Side-chain changes in a nanobody designed against ribonuclease P protein

The starting design is a nanobody modelled against the protein component of ribonuclease P from Eubacteriales. Every structure here is predicted, and every effect comes from a model's assessment of the interface, with nothing measured.

Target: MMKTISLKQNRDFQRLYKRGGKAVSKNLIIYYRKNQEQGHRVGITVSKKVGSAVVRNKVKRRIKECFRKVEGKIPKPHDIVIVARPRCAESEFSDILKDLEKLVIESGLCE

Starting nanobody: DVQLQASGGGSVQAGGSLRLSCVASQNIDSFSNLGWYRQVPGSQRERVALIGKYAINYAGSVEGRFTISRDNAKNSIYLQMNNLKPEDSAVYYCRAYRGRIYWGQGTQVTVSS

A model of the two together, with the target as the first chain:
Amino acid sequence: MMKTISLKQNRDFQRLYKRGGKAVSKNLIIYYRKNQEQGHRVGITVSKKVGSAVVRNKVKRRIKECFRKVEGKIPKPHDIVIVARPRCAESEFSDILKDLEKLVIESGLCE
Amino acid sequence: DVQLQASGGGSVQAGGSLRLSCVASQNIDSFSNLGWYRQVPGSQRERVALIGKYAINYAGSVEGRFTISRDNAKNSIYLQMNNLKPEDSAVYYCRAYRGRIYWGQGTQVTVSS
Repeated sequence: MMKTISLKQNRDFQRLYKRGGKAVSKNLIIYYRKNQEQGHRVGITVSKKVGSAVVRNKVKRRIKECFRKVEGKIPKPHDIVIVARPRCAESEFSDILKDLEKLVIESGLCE
Repeated sequence: DVQLQASGGGSVQAGGSLRLSCVASQNIDSFSNLGWYRQVPGSQRERVALIGKYAINYAGSVEGRFTISRDNAKNSIYLQMNNLKPEDSAVYYCRAYRGRIYWGQGTQVTVSS
């Protein structure tokens, strides 16, 4: 069983933005790249354009929950950054989850 | 039945360009993704580029030099390969994914120094 940890270093975020795979839905953008670690490293970015700090923390929490439901479908370890788009604050949990599932499949992460 | 027909391979000098084409026998929107893989003798096939409706990714070694695209009207995907290097020499395969993997026949790309 892979253990998922947080992606913390700014240089790792920047590497993904510049050189990682990218997939875009109406609620989310993901950047991803395979890694050589023992498990996934996941970062979540919620810009100030999404709303207040309370709103951004709620969105971040919901995205973390969505990823927990999807991570088992990703058999090989990856670095993944999930970016909340502004619409995400107004979307239902099920719609955000559907977006993340679609992005993961289309990105070839389930293979 | 899914058929994928790749073409456009050939020989070129380093720094040159080639464009690969892959035609699917079915509407490419029916696949979760399509892509290009390559293989040198003695190695496993490796992903070069992948495209979905909302997703694009590239291998690090081709980033900035190769561009994958799709044309739904022609049921086709393409790989524009620029600034080719000898290490890009391989058999290139078109691949589609829809719950399982479908492979096309390979097309040889040879880059001479």

Residues are numbered sequentially along each chain, without an antibody numbering scheme. The nanobody's CDR2 runs beside a target strand, with backbone hydrogen bonds from Tyr54 to the target's Val24 and from Ile56 to its Lys22. Between them, Ala55 rests against the target's Ala23 and Glu106. In CDR1, Asn33 hydrogen-bonds to the backbone of Ile105, in a target helix, and to Glu111, the target's last residue. Glu111 also forms salt bridges with the nanobody's framework Arg47 and CDR3 Arg95.

Each trial alters the parent, meaning the best design so far, and is compared with it. All changes are in the nanobody.

Trial 1. What does S32A+A55V+Y97N, a change in each CDR, do?

Result: By the model, this variant is much less likely to bind, and it is dropped. In the parent, Ser32 grazes the target's Ile105 and Glu106, Ala55 sits against Ala23 and Glu106, and Tyr97 lies on Glu111. The variant has no reliable pose in which to read new contacts. A branched valine may crowd the space that alanine fills, but any of the changes could be responsible.

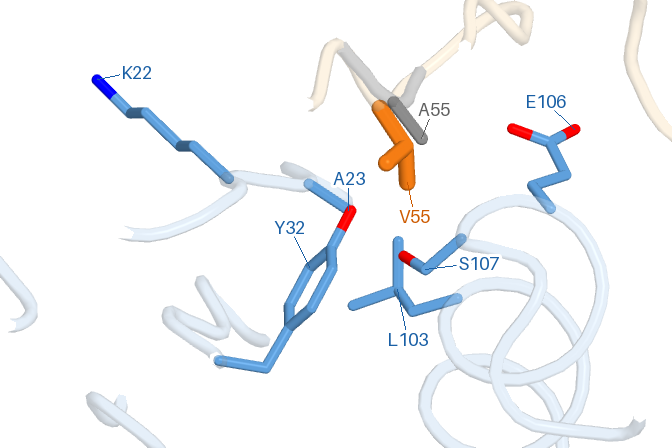
A55V laid onto the parent's pose near the target's Ala23 and Glu106, with the old side chain gray, the new one orange and target residues blue. Only one of the repeated predictions is pictured each time, with dashes for its possible hydrogen bonds; the description keeps to bonds found in a majority of the models.

Trial 2. How does S32D+Y54N+I56L, in CDR1 and CDR2, compare?

Result: The model finds it far more likely to bind, and it becomes the parent. Asp32 packs against the target's Ile105, which serine only brushed. Asn54 gives up tyrosine's packing on Lys102 and Glu106, yet the backbone bonds from positions 54 and 56 persist. Elsewhere, the nanobody's Asn57 loses its hydrogen bond to Tyr32 and settles against Gly21, while its Tyr97 gains contact with Ile105. The large ring at 54 appears dispensable, though no single change can be credited.

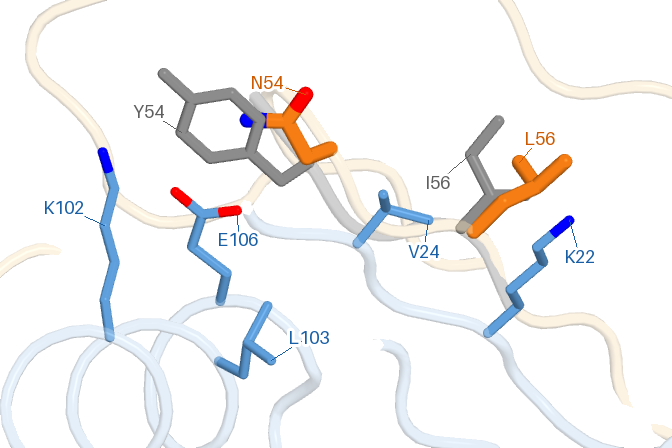
Y54N and I56L beside the target's Lys22, Val24, Lys102 and Glu106.

Trial 3. What follows from L56P+N57I+Y97K, in CDR2 and CDR3?

Result: Binding becomes much less likely in the model, so the parent stays. No dependable pose emerges. Leu56 had paired its backbone with the target's Lys22, Asn57 had rested on Gly21 and Tyr32, and Tyr97 on Ile105 and Cys110. Proline lacks an amide hydrogen and suits strand pairing poorly, which makes it a plausible but unproven cause.

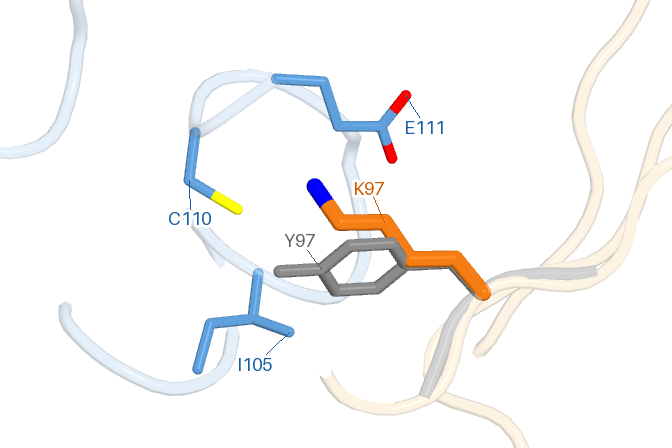
Y97K laid onto the parent's pose, with the target's Ile105, Cys110 and Glu111.

Trial 4. What happens with Y97H+I101A, both in CDR3?

Result: This design is more likely to bind, by the model, and both changes are carried forward. His97 only skims the target's Ile105, where tyrosine packed against Ile105 and Cys110. Position 101 has no lasting contact before or after. The nanobody's Arg95 adds packing to its salt bridge with Glu111, while Asn33 loses its bond to that glutamate. Smaller side chains may let Arg95 settle better, but the contacts do not clearly explain the gain.

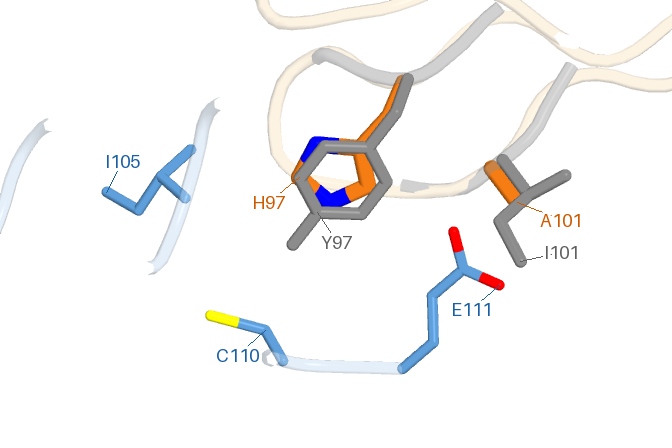
Y97H and I101A, with the target's Ile105, Cys110 and Glu111.

Trial 5. Where does N54L+R95Y, in CDR2 and CDR3, lead?

Result: The predicted likelihood of binding falls sharply, and neither change is kept. In the parent, Asn54 pairs with and packs against the target's Val24, and Arg95 holds Glu111. The model cannot place the variant with confidence. Tyrosine has no positive charge to sustain that salt bridge, although the leucine may also contribute.

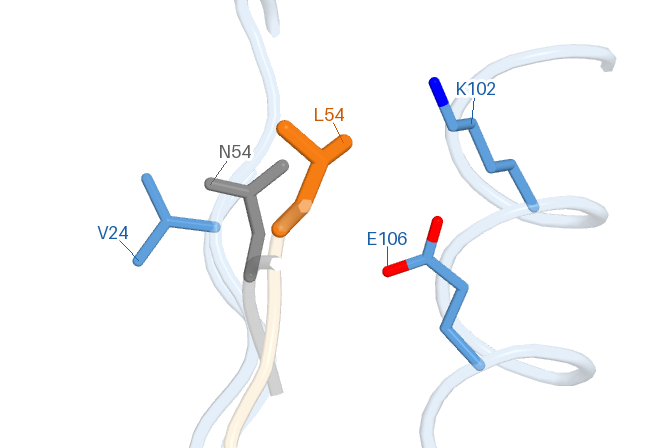
N54L near the target's Val24, Lys102 and Glu106.

Trial 6. What is the effect of N33F alone, in CDR1?

Result: The model rates the variant far less likely to bind, and Asn33 stays. The parent's asparagine hydrogen-bonds to the backbone of the target's Ile105 and Glu106, whereas phenylalanine simply rests against Gly108. Carbonyl oxygens at the end of a helix often lack partners within it, and an amide can donate hydrogen bonds to them. A phenyl ring cannot, which probably explains the loss.

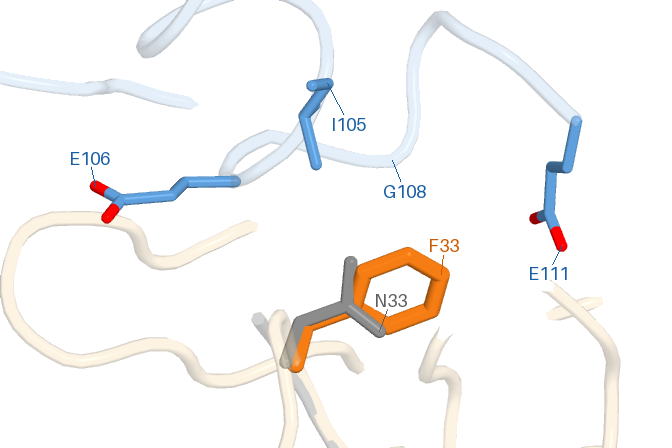
N33F among the target's Ile105, Glu106, Gly108 and Glu111.

Trial 7. How does N33L+A55V+R95H, spread over the three CDRs, fare?

Result: It is much less likely to bind, by the model, and is set aside with no trustworthy pose. Leucine cannot reproduce Asn33's bonds to the target helix. Valine adds bulk where Ala55 meets Ala23 and Glu106. Histidine is shorter than Arg95 and mostly neutral, a poorer partner for Glu111. Any of these could account for the drop.

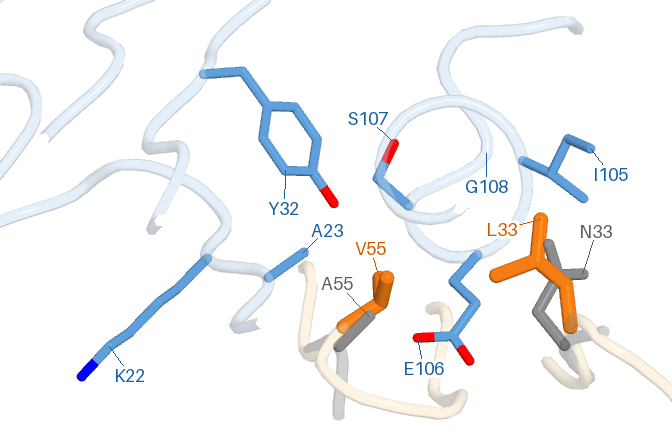
A55V and N33L laid onto the parent's pose, near the target's Ala23, Ile105 and Glu106.

Trial 8. What does L50Q, at the start of CDR2, bring?

Result: The model makes binding less likely, and leucine is retained. Leu50 packs against the target's Ser107, while Gln50 hydrogen-bonds to that residue's backbone. The nanobody's Asn33 gains a bond to Glu111, and Asn54 gains a bond and packing with Glu106. However, bonds vanish from Asn33 to the Ile105 backbone, from framework Tyr37 to Glu111, and from Arg47 to the Gly108 backbone. The new polar contacts apparently do not repay the lost packing and the disturbed network.

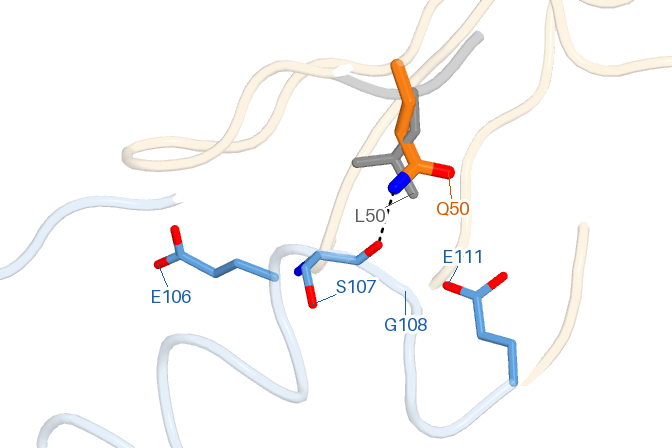
L50Q beside the target's Glu106, Ser107, Gly108 and Glu111.

Trial 9. What comes of N54K+A55F+L56E, three neighbors in CDR2?

Result: This variant is far less likely to bind according to the model, and it is discarded. The original residues run along the target from Val24 to Lys22, and their replacements yield no settled pose. Lysine and glutamate might look like partners for the target's Glu106 and Lys22, but no such pairing is established. Phenylalanine may be too large for Ala55's place, though its effect cannot be separated from the others.

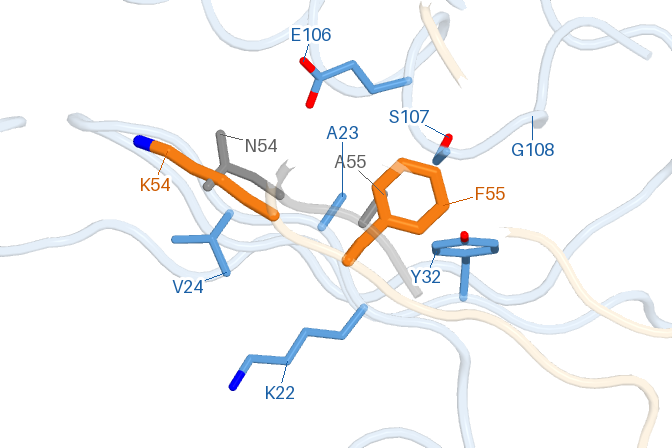
A55F and N54K laid onto the parent's pose, with the target's Lys22, Ala23, Val24 and Glu106.

Trial 10. What is the effect of N57D alone, in CDR2?

Result: By the model, the design is more likely to bind, and it takes over as parent. Asp57 keeps asparagine's packing against the target's Gly21 and Tyr32 and adds a hydrogen bond to the Gly21 backbone. The side chains are almost the same shape, but a carboxylate is a stronger acceptor for a backbone amide hydrogen. The gain probably comes from adding this bond without disturbing the fit.

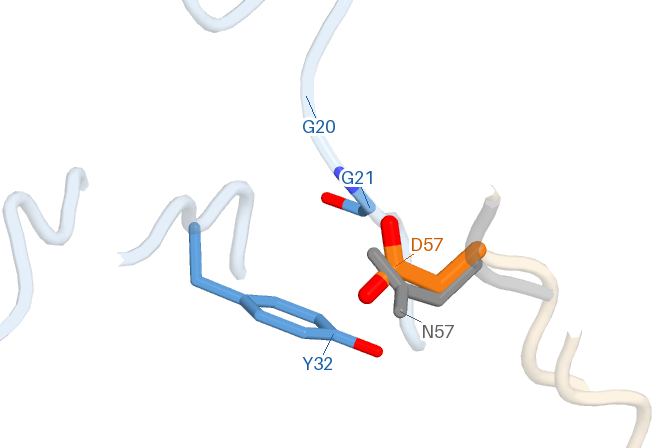
N57D next to the target's Gly20, Gly21 and Tyr32.

Trial 11. How does G52S+A55S, within CDR2, compare?

Result: Modelled binding is much less likely, leaving the parent unchanged. Gly52 has no persistent target contact, Ala55 fits against the target's Ala23 and Glu106, and the variant cannot be placed reliably. Serine at 55 might bury a hydroxyl without a partner, or the loop might need glycine's flexibility at 52. The trial cannot distinguish these explanations.

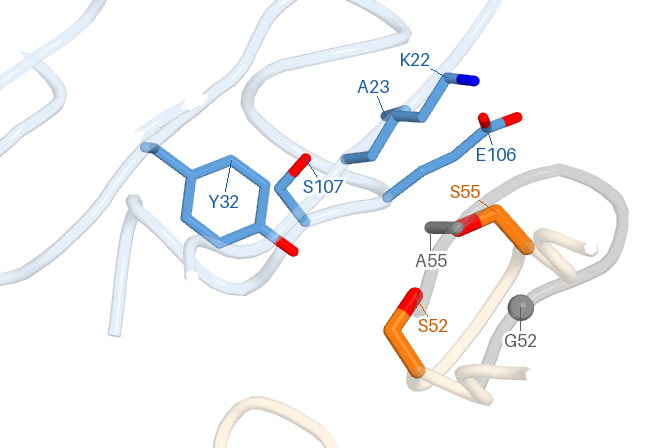
A55S and G52S near the target's Ala23, Glu106 and Ser107.

Trial 12. What happens with N33S+N54G, in CDR1 and CDR2?

Result: The model judges this pair far less likely to bind, and it is not adopted. The nanobody takes a different pose. Ser33 packs on the target's Glu106 and bonds to its backbone, but Asn33's bond to Ile105 is gone. Gly54 makes no lasting contact, so the pairing with Val24 disappears too. Glycine's freedom may loosen the strand, although both changes accompany the shift.

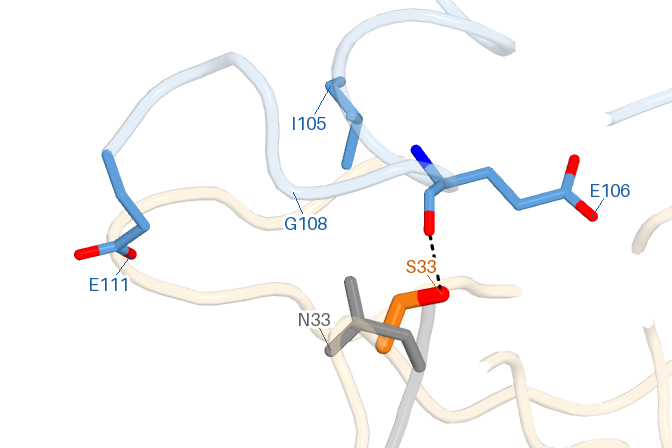
N33S with the target's Ile105, Glu106, Gly108 and Glu111.

Trial 13. What does L56D alone do in CDR2?

Result: The chance of binding drops steeply in the model, so Leu56 remains. Its contact with the target's Lys22 is between backbones, which aspartate could in principle preserve, yet no reliable pose is found. The contacts do not explain this. Aspartate favors strands less than leucine or isoleucine does, so it may destabilize the shape needed for pairing.

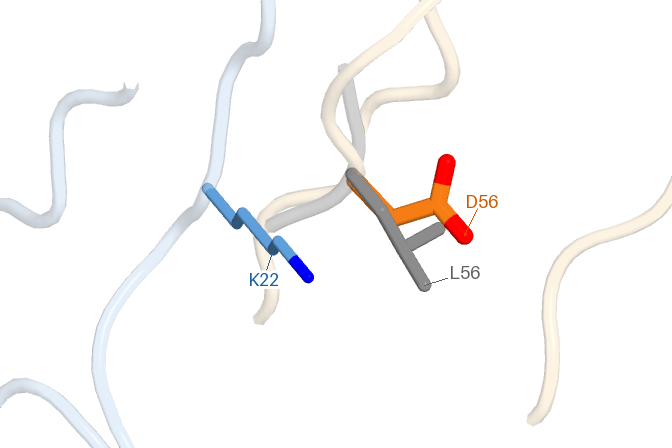
L56D laid onto the parent's pose beside the target's Lys22.

Trial 14. Where does L56F+D57E+R95L, in CDR2 and CDR3, lead?

Result: The variant is much less likely to bind, by the model, and is dropped without a credible pose. Phenylalanine enlarges the residue paired with the target's Lys22. Glutamate keeps Asp57's charge but may overreach the Gly21 backbone. Leucine removes the charge that Arg95 offers Glu111. Their separate costs are unknown.

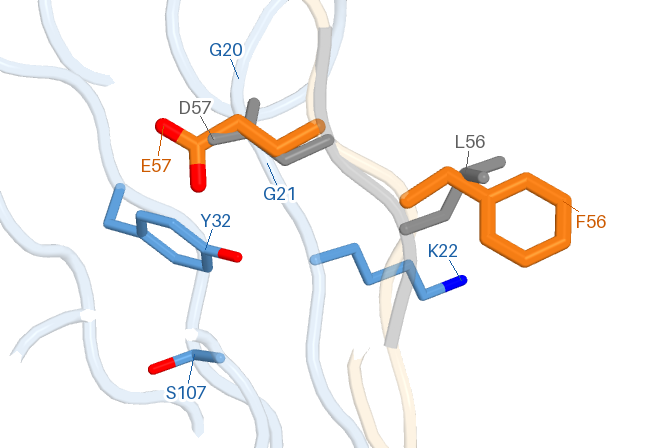
D57E and L56F laid onto the parent's pose, near the target's Gly21, Lys22 and Tyr32.

Trial 15. How does L50M+K53Y+D57W, all in CDR2, fare?

Result: The model sees binding as far less likely, and the parent stands. In the parent, Leu50 rests on the target's Ser107, Lys53 has no steady contact, and Asp57 fits against Gly21 and Tyr32. The variant's position is too uncertain to show contacts. Tryptophan is the most obvious suspect, being bulky and unable to accept aspartate's hydrogen bond, but it is not tested alone.

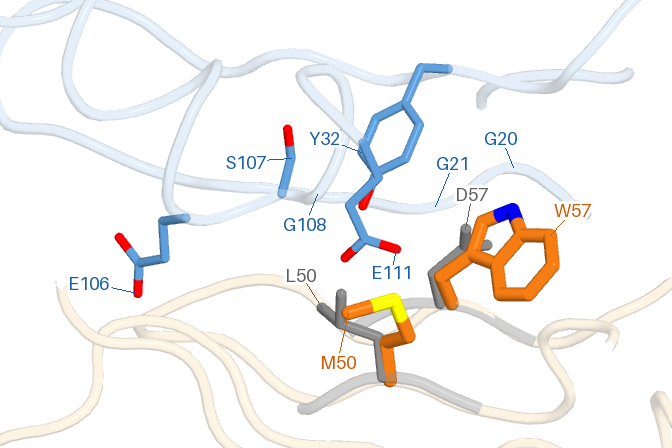
D57W and L50M laid onto the parent's pose, with the target's Gly21, Tyr32 and Ser107.

Trial 16. What follows from N33K+G52S+H97G, a change in each CDR?

Result: By the model, binding is much less likely, and none of the changes is kept. No convincing pose is obtained. Lysine can donate hydrogen bonds, but may be too long to reach the target's Ile105 and Glu106 backbone as Asn33 does. Gly52 and His97 have little or no target contact, yet replacing them could alter the loops.

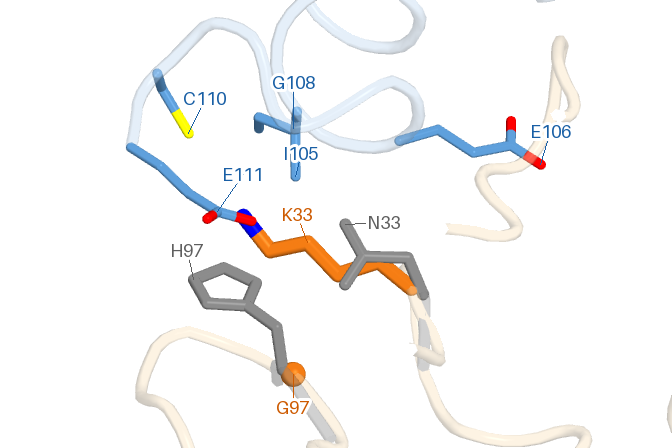
N33K and H97G laid onto the parent's pose, near the target's Ile105, Glu106 and Glu111.

Trial 17. What is the effect of N33S alone, in CDR1?

Result: Serine leaves the design far less likely to bind in the model, and asparagine is retained. Ser33 only grazes the target's Glu106, and the bonds to the helix backbone are lost. A hydroxyl can donate a hydrogen bond, but this one is probably too short in reach. The change is therefore costly even without the N54G of trial 12.

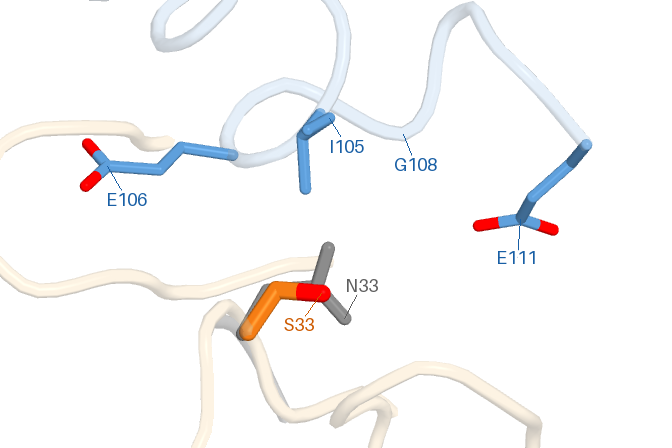
N33S near the target's Ile105, Glu106, Gly108 and Glu111.

Trial 18. What does N33D alone do at the same position?

Result: The model finds the variant much less likely to bind and gives it no dependable pose, so the parent stays. Aspartate matches asparagine's size but cannot donate hydrogen bonds to the carbonyls of the target's Ile105 and Glu106. It also brings negative charge near Glu106 and Glu111. The swap that helps at 57 hurts here, probably because this site calls for a donor.

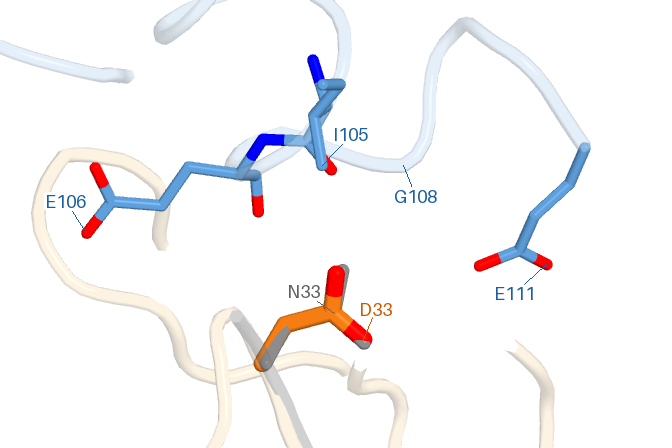
N33D laid onto the parent's pose, with the target's Ile105, Glu106 and Glu111.

The best design overall comes from trial 10 and carries S32D+Y54N+I56L+N57D+Y97H+I101A. By the model, it is far more likely to bind than the starting design, and its interface is confidently predicted.

Final nanobody: DVQLQASGGGSVQAGGSLRLSCVASQNIDSFDNLGWYRQVPGSQRERVALIGKNALDYAGSVEGRFTISRDNAKNSIYLQMNNLKPEDSAVYYCRAHRGRAYWGQGTQVTVSS

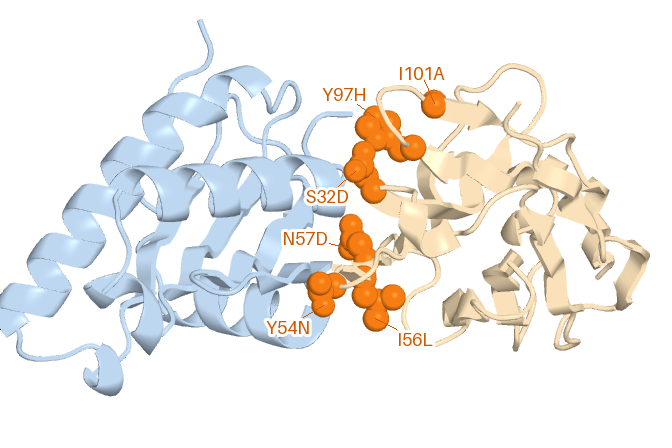
The whole final complex, with the target pale blue, the nanobody pale orange and the side chains that differ from the start as orange spheres.

Against this target, the predictions favor a CDR2 strand whose positions 54 and 56 pair with the target's Val24 and Lys22. The best design has asparagine at 54, a strand-friendly leucine at 56, and aspartate at 57 to bond with the Gly21 backbone. At the end of the target helix, they favor the amide of Asn33 against Ile105 and Glu106, and the nonpolar Leu50 against Ser107. The target's Glu111 is met by the nanobody's Tyr37, Arg47 and Arg95, while its Ile105 and Arg19 are contacted by Asp32 and framework Glu63, respectively.

The clearest things to avoid in the predictions are phenylalanine, serine or aspartate at 33, aspartate at 56 and, less severely, glutamine at 50. A flexible Gly52, a small Ala55 and a positive Arg95 also look worth preserving, though they are only ever replaced alongside other changes.